Biochemist: The target is the FlgN protein from Acidobacteriota: MTADLATALADYRTGMDAELQVLAQLESIATRQHALPHPPPAEVLTSLGLERERHLTALTGLEQQLQPLRALVAAHLELARTLPGFTGVEERHRRAGEYVATIMRLDGESLEALQRADQERRAAAHDLEAGEATLAAYRRVLQQPQPSAGLFNERG

The starting minibinder is: DELDEAIKAIEKDEKELRNSSGGLSPEERFIRRLLKQQIYILNFWKSIQTFAAEAEEDERERRR

Here is the predicted structure of the unmutated complex.
């Protein structure tokens, strides 16, 4: 009983170390995304998204292995707290929370920047369309040739 | 509690993009993908937090 729980704690700590490495990679991705000029090229966004999905898949696999160990420790928490490895579990959980908080903040800031840039792009397109309509009306009155709009658009 | 509210708010935003008529722009598809990943990350963190909360609840019940 106690030896089984101690083994579960040790295995859980090892698995958490692997999860912390995955979270560190997700934080690195969030940092790189956050540092990009806005709007970043669509291919860069796609590449970062695919890289992030690989690490989330790894995290999912690790969680499937760790959930039974987490449940075992929770079922015997009073005894687990007396074992020397329990503080190490608490430390790893705190570090995971720090990674999650950083990832969420960086991603939130990136989302706000993308949404702001998209709003400005749509407003500029609307103003250009209104200006083109005004110029077309003016040209029709004065019989001027219609100017080309010359829009650069890259569709992802 | 606060975590549940954050997850719910992000799920609402993701659902609005998922239900958008006319398809999504490349930027909107990326935003939706990132929102789904945020939901996953917060549910991962919630799993760790629920573990601690369940342990405290069990301890209180045993002391009664």
């Amino acid at each position: 009983m106690t030896a089984d729980l101690a083994t579960a704690l040790a295995d859980y700590r090892t698995g958490m170390d692997a999860e912390l490495q995955v979270l560190a990679q997700l934080e690195s991705i969030a940092t790189r995304q956050h540092a990009l000029p806005h709007p970043p090229p669509a291919e860069v966004l796609t590449s970062l998204g695919l890289e992030r999905e690989r690490h989330l898949t790894a995290l999912t696999g690790l969680e499937q292995q760790l959930q039974p160990l987490r449940a075992l420790v929770a079922a015997h928490l009073e005894l687990a707290r007396t074992l020397p490895g329990f503080t190490g579990v608490e430390e790893r959980h705190r570090r995971a929370g720090e990674y999650v908080a950083t990832i969420m903040r960086l991603d939130g800031e990136s989302l706000e920047a993308l949404q702001r840039a998209d709003q400005e792009r749509r407003a500029a397109a609307h103003d250009l369309e209104a200006g083109e309509a005004t110029l077309a009306a003016y040209r029709r009155v004065l019989q001027q040739p219609q100017p080309s709009a010359g829009l650069f658009n890259e569709r992802g | 509690d606060e975590l549940d509210e954050a997850i719910k708010a992000i799920e609402k935003d993701e659902k609005e993009l998922r239900n958008s008529s006319g398809g999504l722009s490349p930027e909107e598809r990326f935003i939706r993908r990132l929102l789904k990943q945020q939901i996953y990350i917060l549910n991962f963190w919630k799993s760790i937090q629920t573990f601690a909360a369940e342990a405290e609840e069990d301890e209180r019940e045993r002391r009664r």

None of these binders has been made or tested, so all structures and binding effects are predictions.

Does p.Gln37Arg reduce the binder's predicted affinity?

Structural biologist: Yes, it seems to fall sharply. Gln37, on the binder's second helix, hydrogen-bonds to target Arg52 and lies against Leu56. The variant has no reliable placement, perhaps because arginine brings a bulky positive group up to another. The starting design remains the parent.

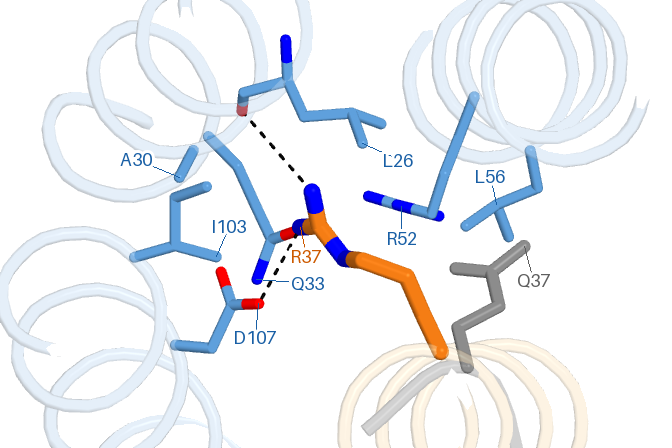
Position of p.Gln37Arg near target Arg52 and Leu56, with the old side chain gray, the new one orange and target residues blue. The close-ups each come from a single predicted structure, whose polar contacts are dashed; the description keeps to bonds found in a majority of the models.

Biochemist: True or false: p.Gln38Trp is predicted to bind less tightly than the parent.

Structural biologist: False; binding is roughly equal. Glutamine touches target Met104, while tryptophan also reaches Asp107, Tyr138 and Val141. The binder shifts and its Trp45 leaves target Gly97, possibly offsetting the added contact. Gln38 stays.

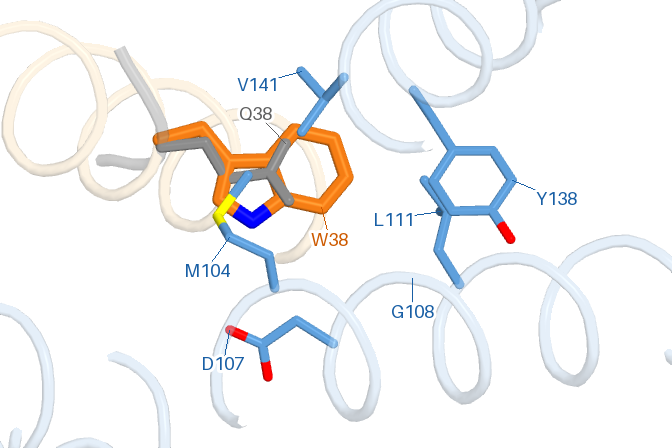
Close-up of p.Gln38Trp with target Met104, Asp107, Tyr138 and Val141.

Biochemist: Is p.Glu27Met modelled as a stronger binder or a weaker one?

Structural biologist: A weaker one, so we drop it. Glu27 has no consistent partner. Methionine meets target Leu59 and Glu63, but with the binder docked differently, so these contacts belong to another, apparently poorer arrangement.

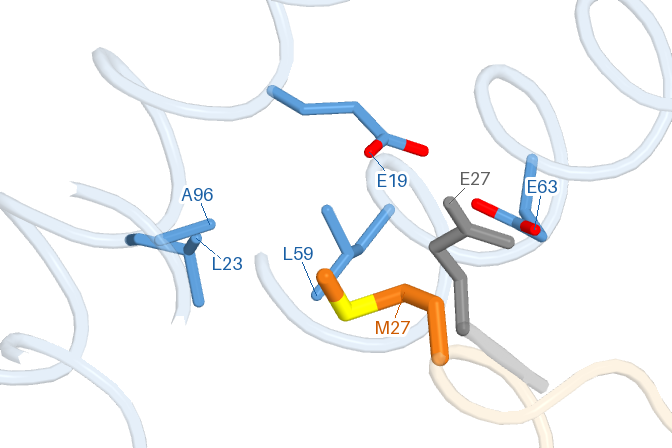
View of p.Glu27Met with target Leu59 and Glu63, the old binder overlaid on the new pose.

Biochemist: Does p.Leu42Glu/p.Phe44Tyr/p.Glu59Met compromise predicted binding?

Structural biologist: No, it about matches the parent, which we keep. Glu42 still touches target Met104, Tyr44 adds a hydrogen bond to target Glu19, and Met59 removes an acid from beside target Glu78. However, the binder shifts and its Arg33 loses a salt bridge to target Glu53. Gains and losses may cancel.

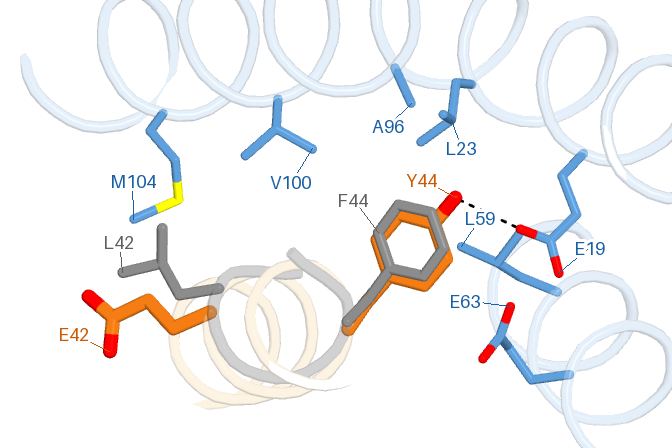
Close-up of p.Leu42Glu and p.Phe44Tyr with target Glu19, Leu23 and Met104.

Biochemist: What is the expected outcome of p.Trp45Val?

Structural biologist: Probably diminished binding. Tryptophan covers target Gly97 and Val100; valine reaches only Val100. Glycine's lack of a side chain leaves room for a broad ring, which valine probably cannot replace. The parent stands.

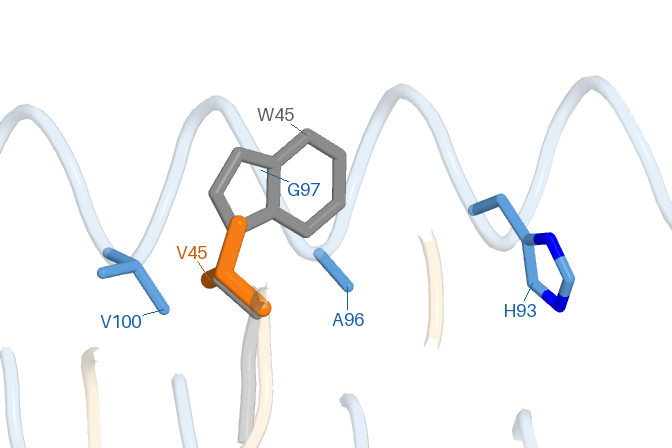
Position of p.Trp45Val beside target Gly97 and Val100.

Biochemist: Up, down or flat: predicted binding after p.Ile31Arg?

Structural biologist: Up, and this becomes the parent. Isoleucine touches target Leu111 and Leu114, arginine only Leu111. Farther along, the backbone of binder Ala55 gains a hydrogen bond to target Arg81, though like charges also draw together elsewhere. The local contacts don't explain the gain.

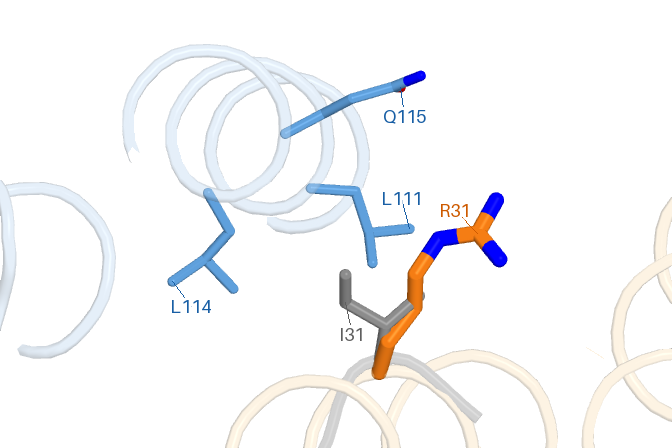
Close-up of p.Ile31Arg with target Leu111, Leu114 and Gln115.

Biochemist: Does p.Glu27Tyr lower predicted affinity?

Structural biologist: No, it seems steady. In this parent, Glu27 pairs with target Arg121 but sits near the like-charged Asp118. Tyrosine gives up both attraction and repulsion to rest on target Leu114 and Asp118, while binder Glu28 pairs with target Arg122. It looks like an even trade, and we keep Glu27.

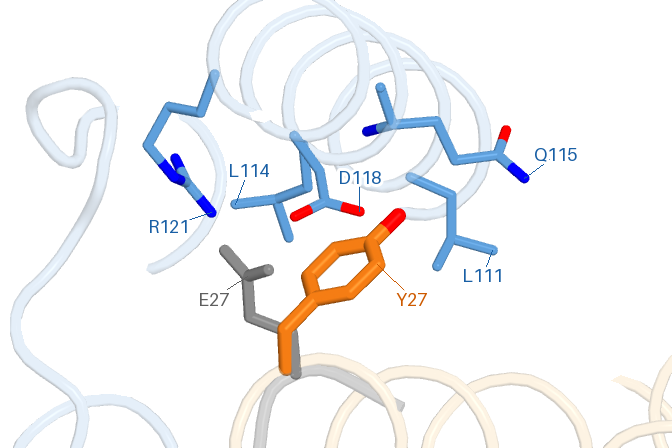
View of p.Glu27Tyr with target Leu114, Asp118 and Arg121.

Biochemist: True or false: p.Ile48Val/p.Phe51Tyr should bind less tightly.

Structural biologist: True, far less, with no dependable docking. The parent's Ile48 touches target His93, and its Phe51 nestles among target Arg70, Val73, Ala74, Leu77, Phe86, Val89 and His93. A hydroxyl may suit that largely nonpolar pocket poorly, or valine may be too short; the pair can't tell us which. Neither is kept.

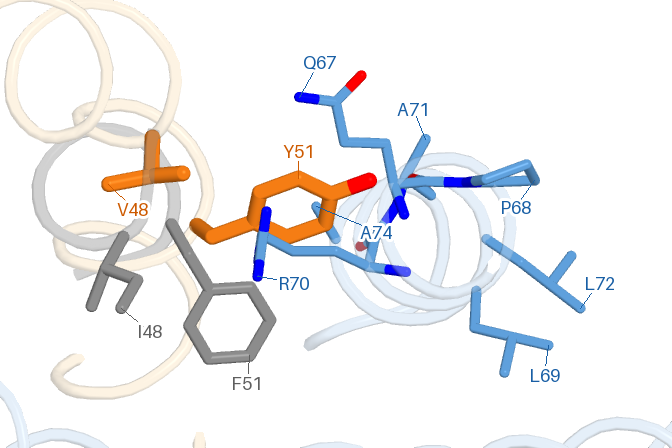
Close-up of p.Ile48Val/p.Phe51Tyr with target Arg70 and Ala74, the variant overlaid on the parent's pose.

Biochemist: Would you expect p.Leu34Phe/p.Leu35His/p.Gln37Ile to be stronger or weaker?

Structural biologist: Much weaker, and it is discarded. Binder Leu34 lies against target Arg52, Asp107 and Leu111, whereas Leu35 only grazes Leu111. The variant finds no convincing position. Isoleucine cannot reproduce Gln37's hydrogen bond to target Arg52, which is one possible cause among the three changes.

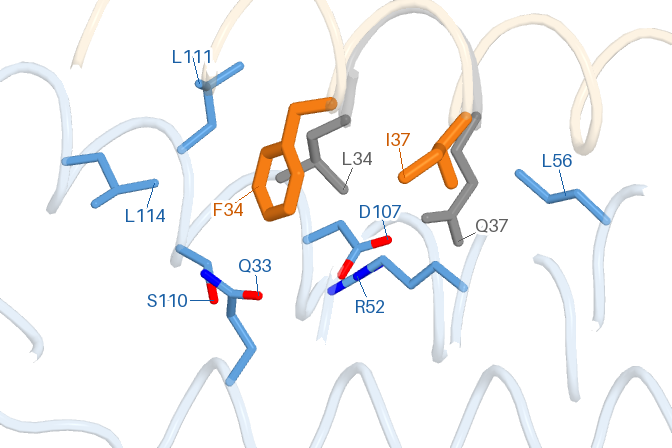
Positions of p.Leu34Phe and p.Gln37Ile near target Arg52, Leu56 and Asp107.

Biochemist: Does p.Leu34Lys compromise binding in the model?

Structural biologist: Yes, severely, so Leu34 stays. Lysine might seem a partner for target Asp107, but no trustworthy complex emerges. Target Arg52 and Leu111 border the same site, and a flexible positive side chain may suit them less well than leucine does.

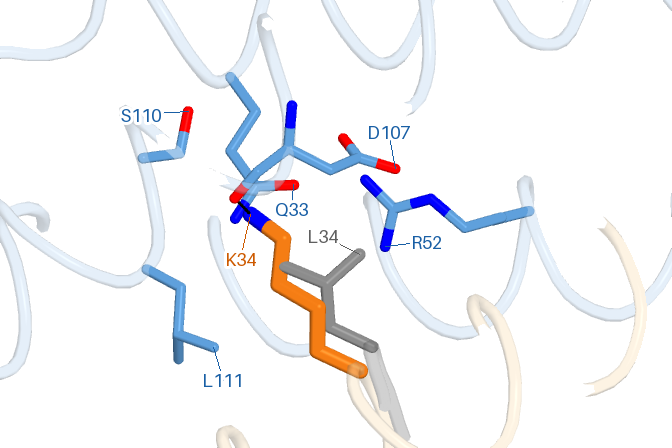
Close-up of p.Leu34Lys with target Arg52, Asp107 and Leu111.

Biochemist: What binding outcome is expected for p.Ile41Leu/p.Trp45Tyr?

Structural biologist: Probably improved binding, and both are carried forward. Position 41 trades target Leu56 and Val100 for Ile103, while Tyr45 keeps a ring over target Gly97. Binder Ile48 gains a backbone hydrogen bond to target His93 and contact with Ala96. The helix may sit better, though neither change can take the credit alone.

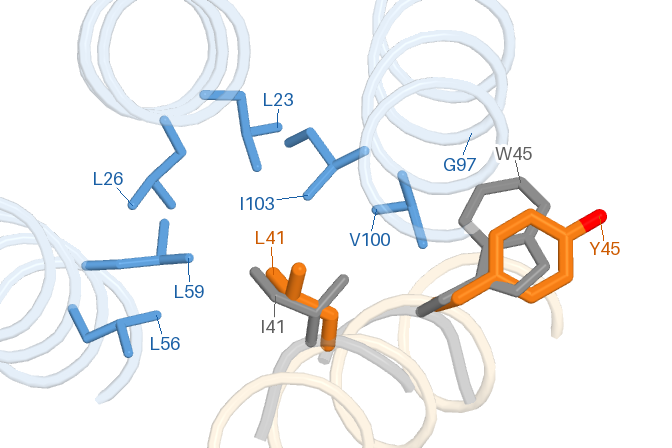
View of p.Ile41Leu/p.Trp45Tyr with target Leu56, Gly97, Val100 and Ile103.

Biochemist: After p.Leu34His/p.Tyr45Phe/p.Ser47Gln, is predicted binding up, down or flat?

Structural biologist: Far down, and we keep the parent. The changes alter the side chain beside target Arg52 and Asp107, remove the hydroxyl from the ring over target Gly97, and enlarge a serine that skims target Glu63 and Arg70. Without a credible bound structure, I can't assign blame.

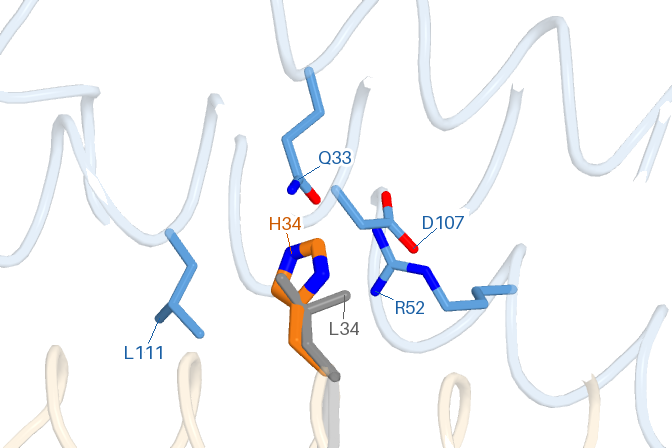
Position of p.Leu34His among target Gln33, Arg52, Asp107 and Leu111.

Biochemist: Does p.Gln38Met/p.Phe51Val reduce modelled affinity?

Structural biologist: Yes, it seems to, so neither stays. Met38 extends beyond target Met104 to Asp107 and Leu111. But Val51 retains only target Arg70 and His93, losing Val73, Ala74, Phe86 and Val89. The underfilled pocket is the likelier cost.

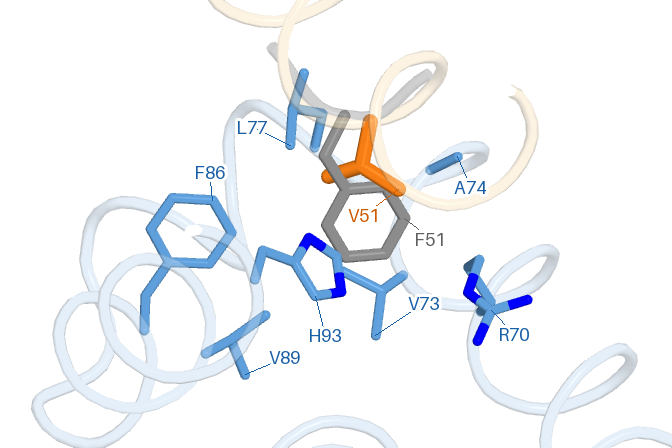
Close-up of p.Phe51Val with target Arg70, Val73, Phe86 and His93.

Biochemist: True or false: p.Leu42Met/p.Tyr45Leu is expected to bind less tightly.

Structural biologist: True, and the parent stands. Met42 keeps leucine's contact with target Met104, but Leu45 hardly reaches target Gly97, and binder Gln37 loses its packing against target Arg52. This fits the earlier hint that position 45 benefits from a ring, without isolating it.

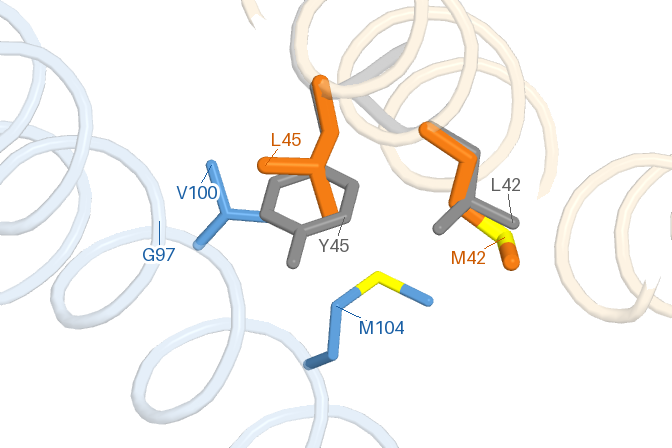
View of p.Leu42Met/p.Tyr45Leu with target Gly97, Val100 and Met104.

Biochemist: Which describes the prediction for p.Leu34His/p.Tyr40Lys/p.Ala52Gln, stronger or weaker?

Structural biologist: Stronger, making it the new parent. His34 keeps leucine's packing and adds hydrogen bonds to target Gln33 and Arg52. Lys40 exchanges tyrosine's contacts with target Leu56, Leu59 and Thr60 for a salt bridge to Glu53. Gln52 reaches target His93, where alanine had no steady partner. Binder Gln37 also gains hydrogen bonds to target Glu53 and the Gly49 backbone.

This polar network plausibly helps, but the credit is shared. His34 also appeared in a much weaker combination, so the accompanying changes matter.

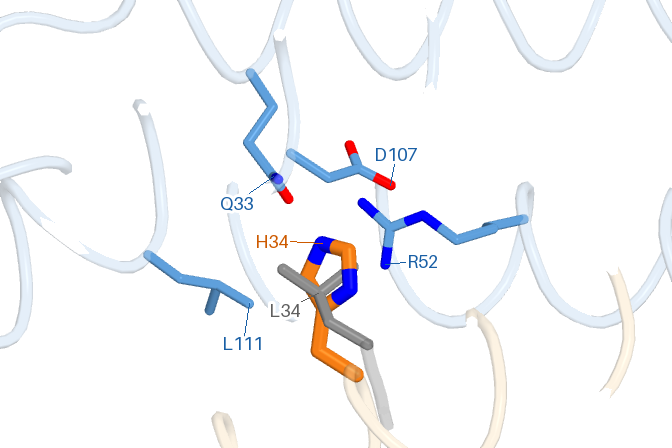
Close-up of p.Leu34His with target Gln33, Arg52, Asp107 and Leu111.

Biochemist: Does p.Arg31Gln/p.Leu41Ala/p.Leu42Glu compromise computed binding?

Structural biologist: Yes, greatly; no clear binding mode remains, and we discard it. The parent's Arg31 only brushes target Leu111 and Gln115, and Glu42 beside target Met104 was tolerated in an earlier combination. I therefore suspect Ala41, too small to replace leucine against target Val100 and Ile103.

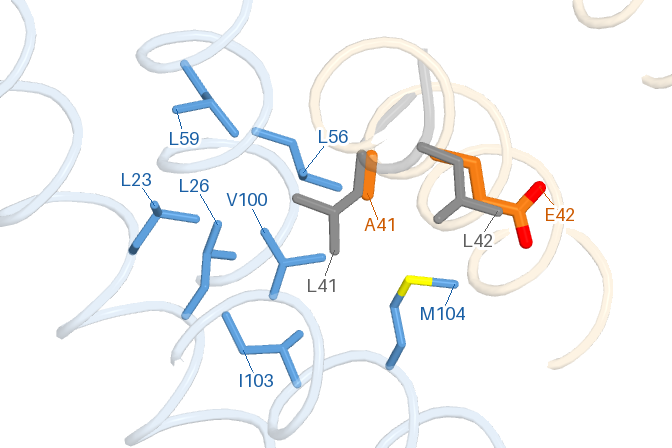
Positions of p.Leu41Ala and p.Leu42Glu near target Val100, Ile103 and Met104.

Biochemist: What is expected of p.Leu42Lys?

Structural biologist: Probably diminished binding, so Leu42 stays. Lysine still touches target Met104, while binder Gln52 loses target His93 and other contacts rearrange. Leucine may be a better neighbor for methionine, but given the tolerated glutamate, charge alone is an incomplete explanation.

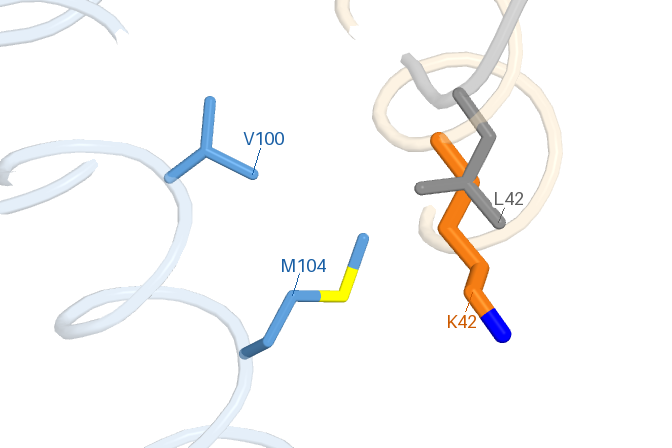
Close-up of p.Leu42Lys with target Val100 and Met104.

Biochemist: Up, down or flat: modelled binding after p.Gln38Tyr/p.Phe51Asp/p.Arg62Trp?

Structural biologist: Steeply down, leaving the parent in place. Tyr38 adds a hydrogen bond to the backbone of target Met104, and Trp62 removes a positive charge near target Arg81 without finding a partner. Asp51, though, abandons phenylalanine's pocket and just grazes target Arg70, and the binder shifts. Losing that nonpolar packing probably outweighs any gains.

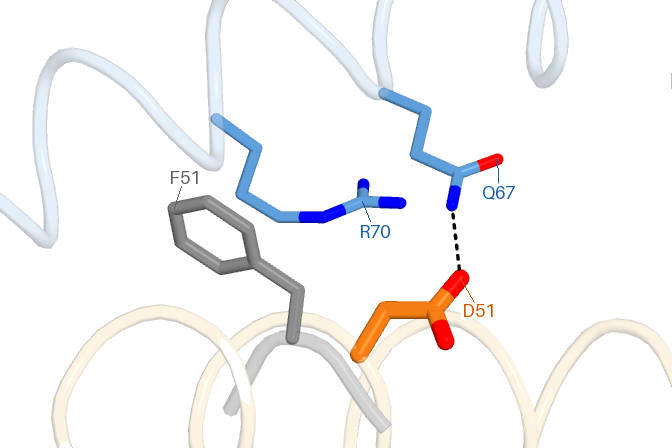
View of p.Phe51Asp with target Gln67 and Arg70, the old binder overlaid on the new pose.

Biochemist: Does p.His34Arg/p.Lys40Glu reduce predicted affinity?

Structural biologist: Yes, it seems to decrease, and neither is kept. Arg34 gains a salt bridge to target Asp107, but replaces histidine's hydrogen bond to target Arg52 with an approach of like charges. Glu40 similarly turns the salt bridge to target Glu53 into a likely repulsion. Either could contribute.

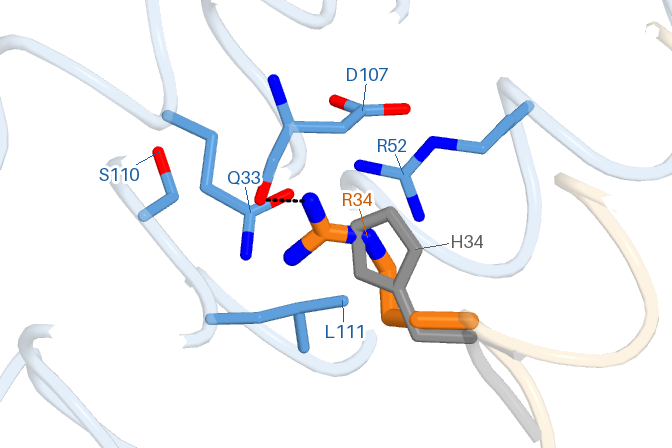
Close-up of p.His34Arg with target Gln33, Arg52 and Asp107.

Biochemist: Which design comes out best overall?

Structural biologist: The one carrying p.Ile31Arg/p.Leu34His/p.Tyr40Lys/p.Ile41Leu/p.Trp45Tyr/p.Ala52Gln, predicted to bind far better than the start, with a confidently modelled interface: DELDEAIKAIEKDEKELRNSSGGLSPEERFRRRHLKQQIKLLNFYKSIQTFQAEAEEDERERRR

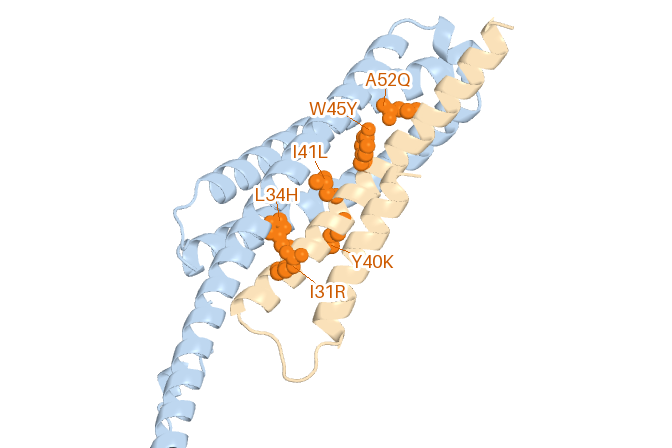
The final complex, with the target pale blue, the binder pale orange and side chains that differ from the start as orange spheres.

Biochemist: What does this target want from a binder?

Structural biologist: The predictions favor one long helix with a nonpolar stretch beside a polar network. On the binder, they favor Leu41 against target Val100 and Ile103, Leu42 against target Met104, a large ring such as Tyr45 over target Gly97, and Phe51 among target Val73, Ala74, Leu77 and His93. Binder Phe30, Phe44 and Ile48 add further packing.

Around target Arg52 and Glu53, they favor neutral hydrogen-bonding side chains, Gln37 and His34, in combination with the positive Lys40. Toward the ends of the helix, binder Glu28 pairs with target Arg122, and binder Asp58 and Glu59 with target Arg81. Arginine is favored over isoleucine at binder position 31, for unclear reasons.

They disfavor positive side chains at binder positions 34, 37 and 42 and a smaller, nonaromatic one at 45. On evidence from combined changes only, they also disfavor an acid at 40, shrinking 41, and replacing Phe51. Extra contact alone, as with Trp38, brings no predicted gain.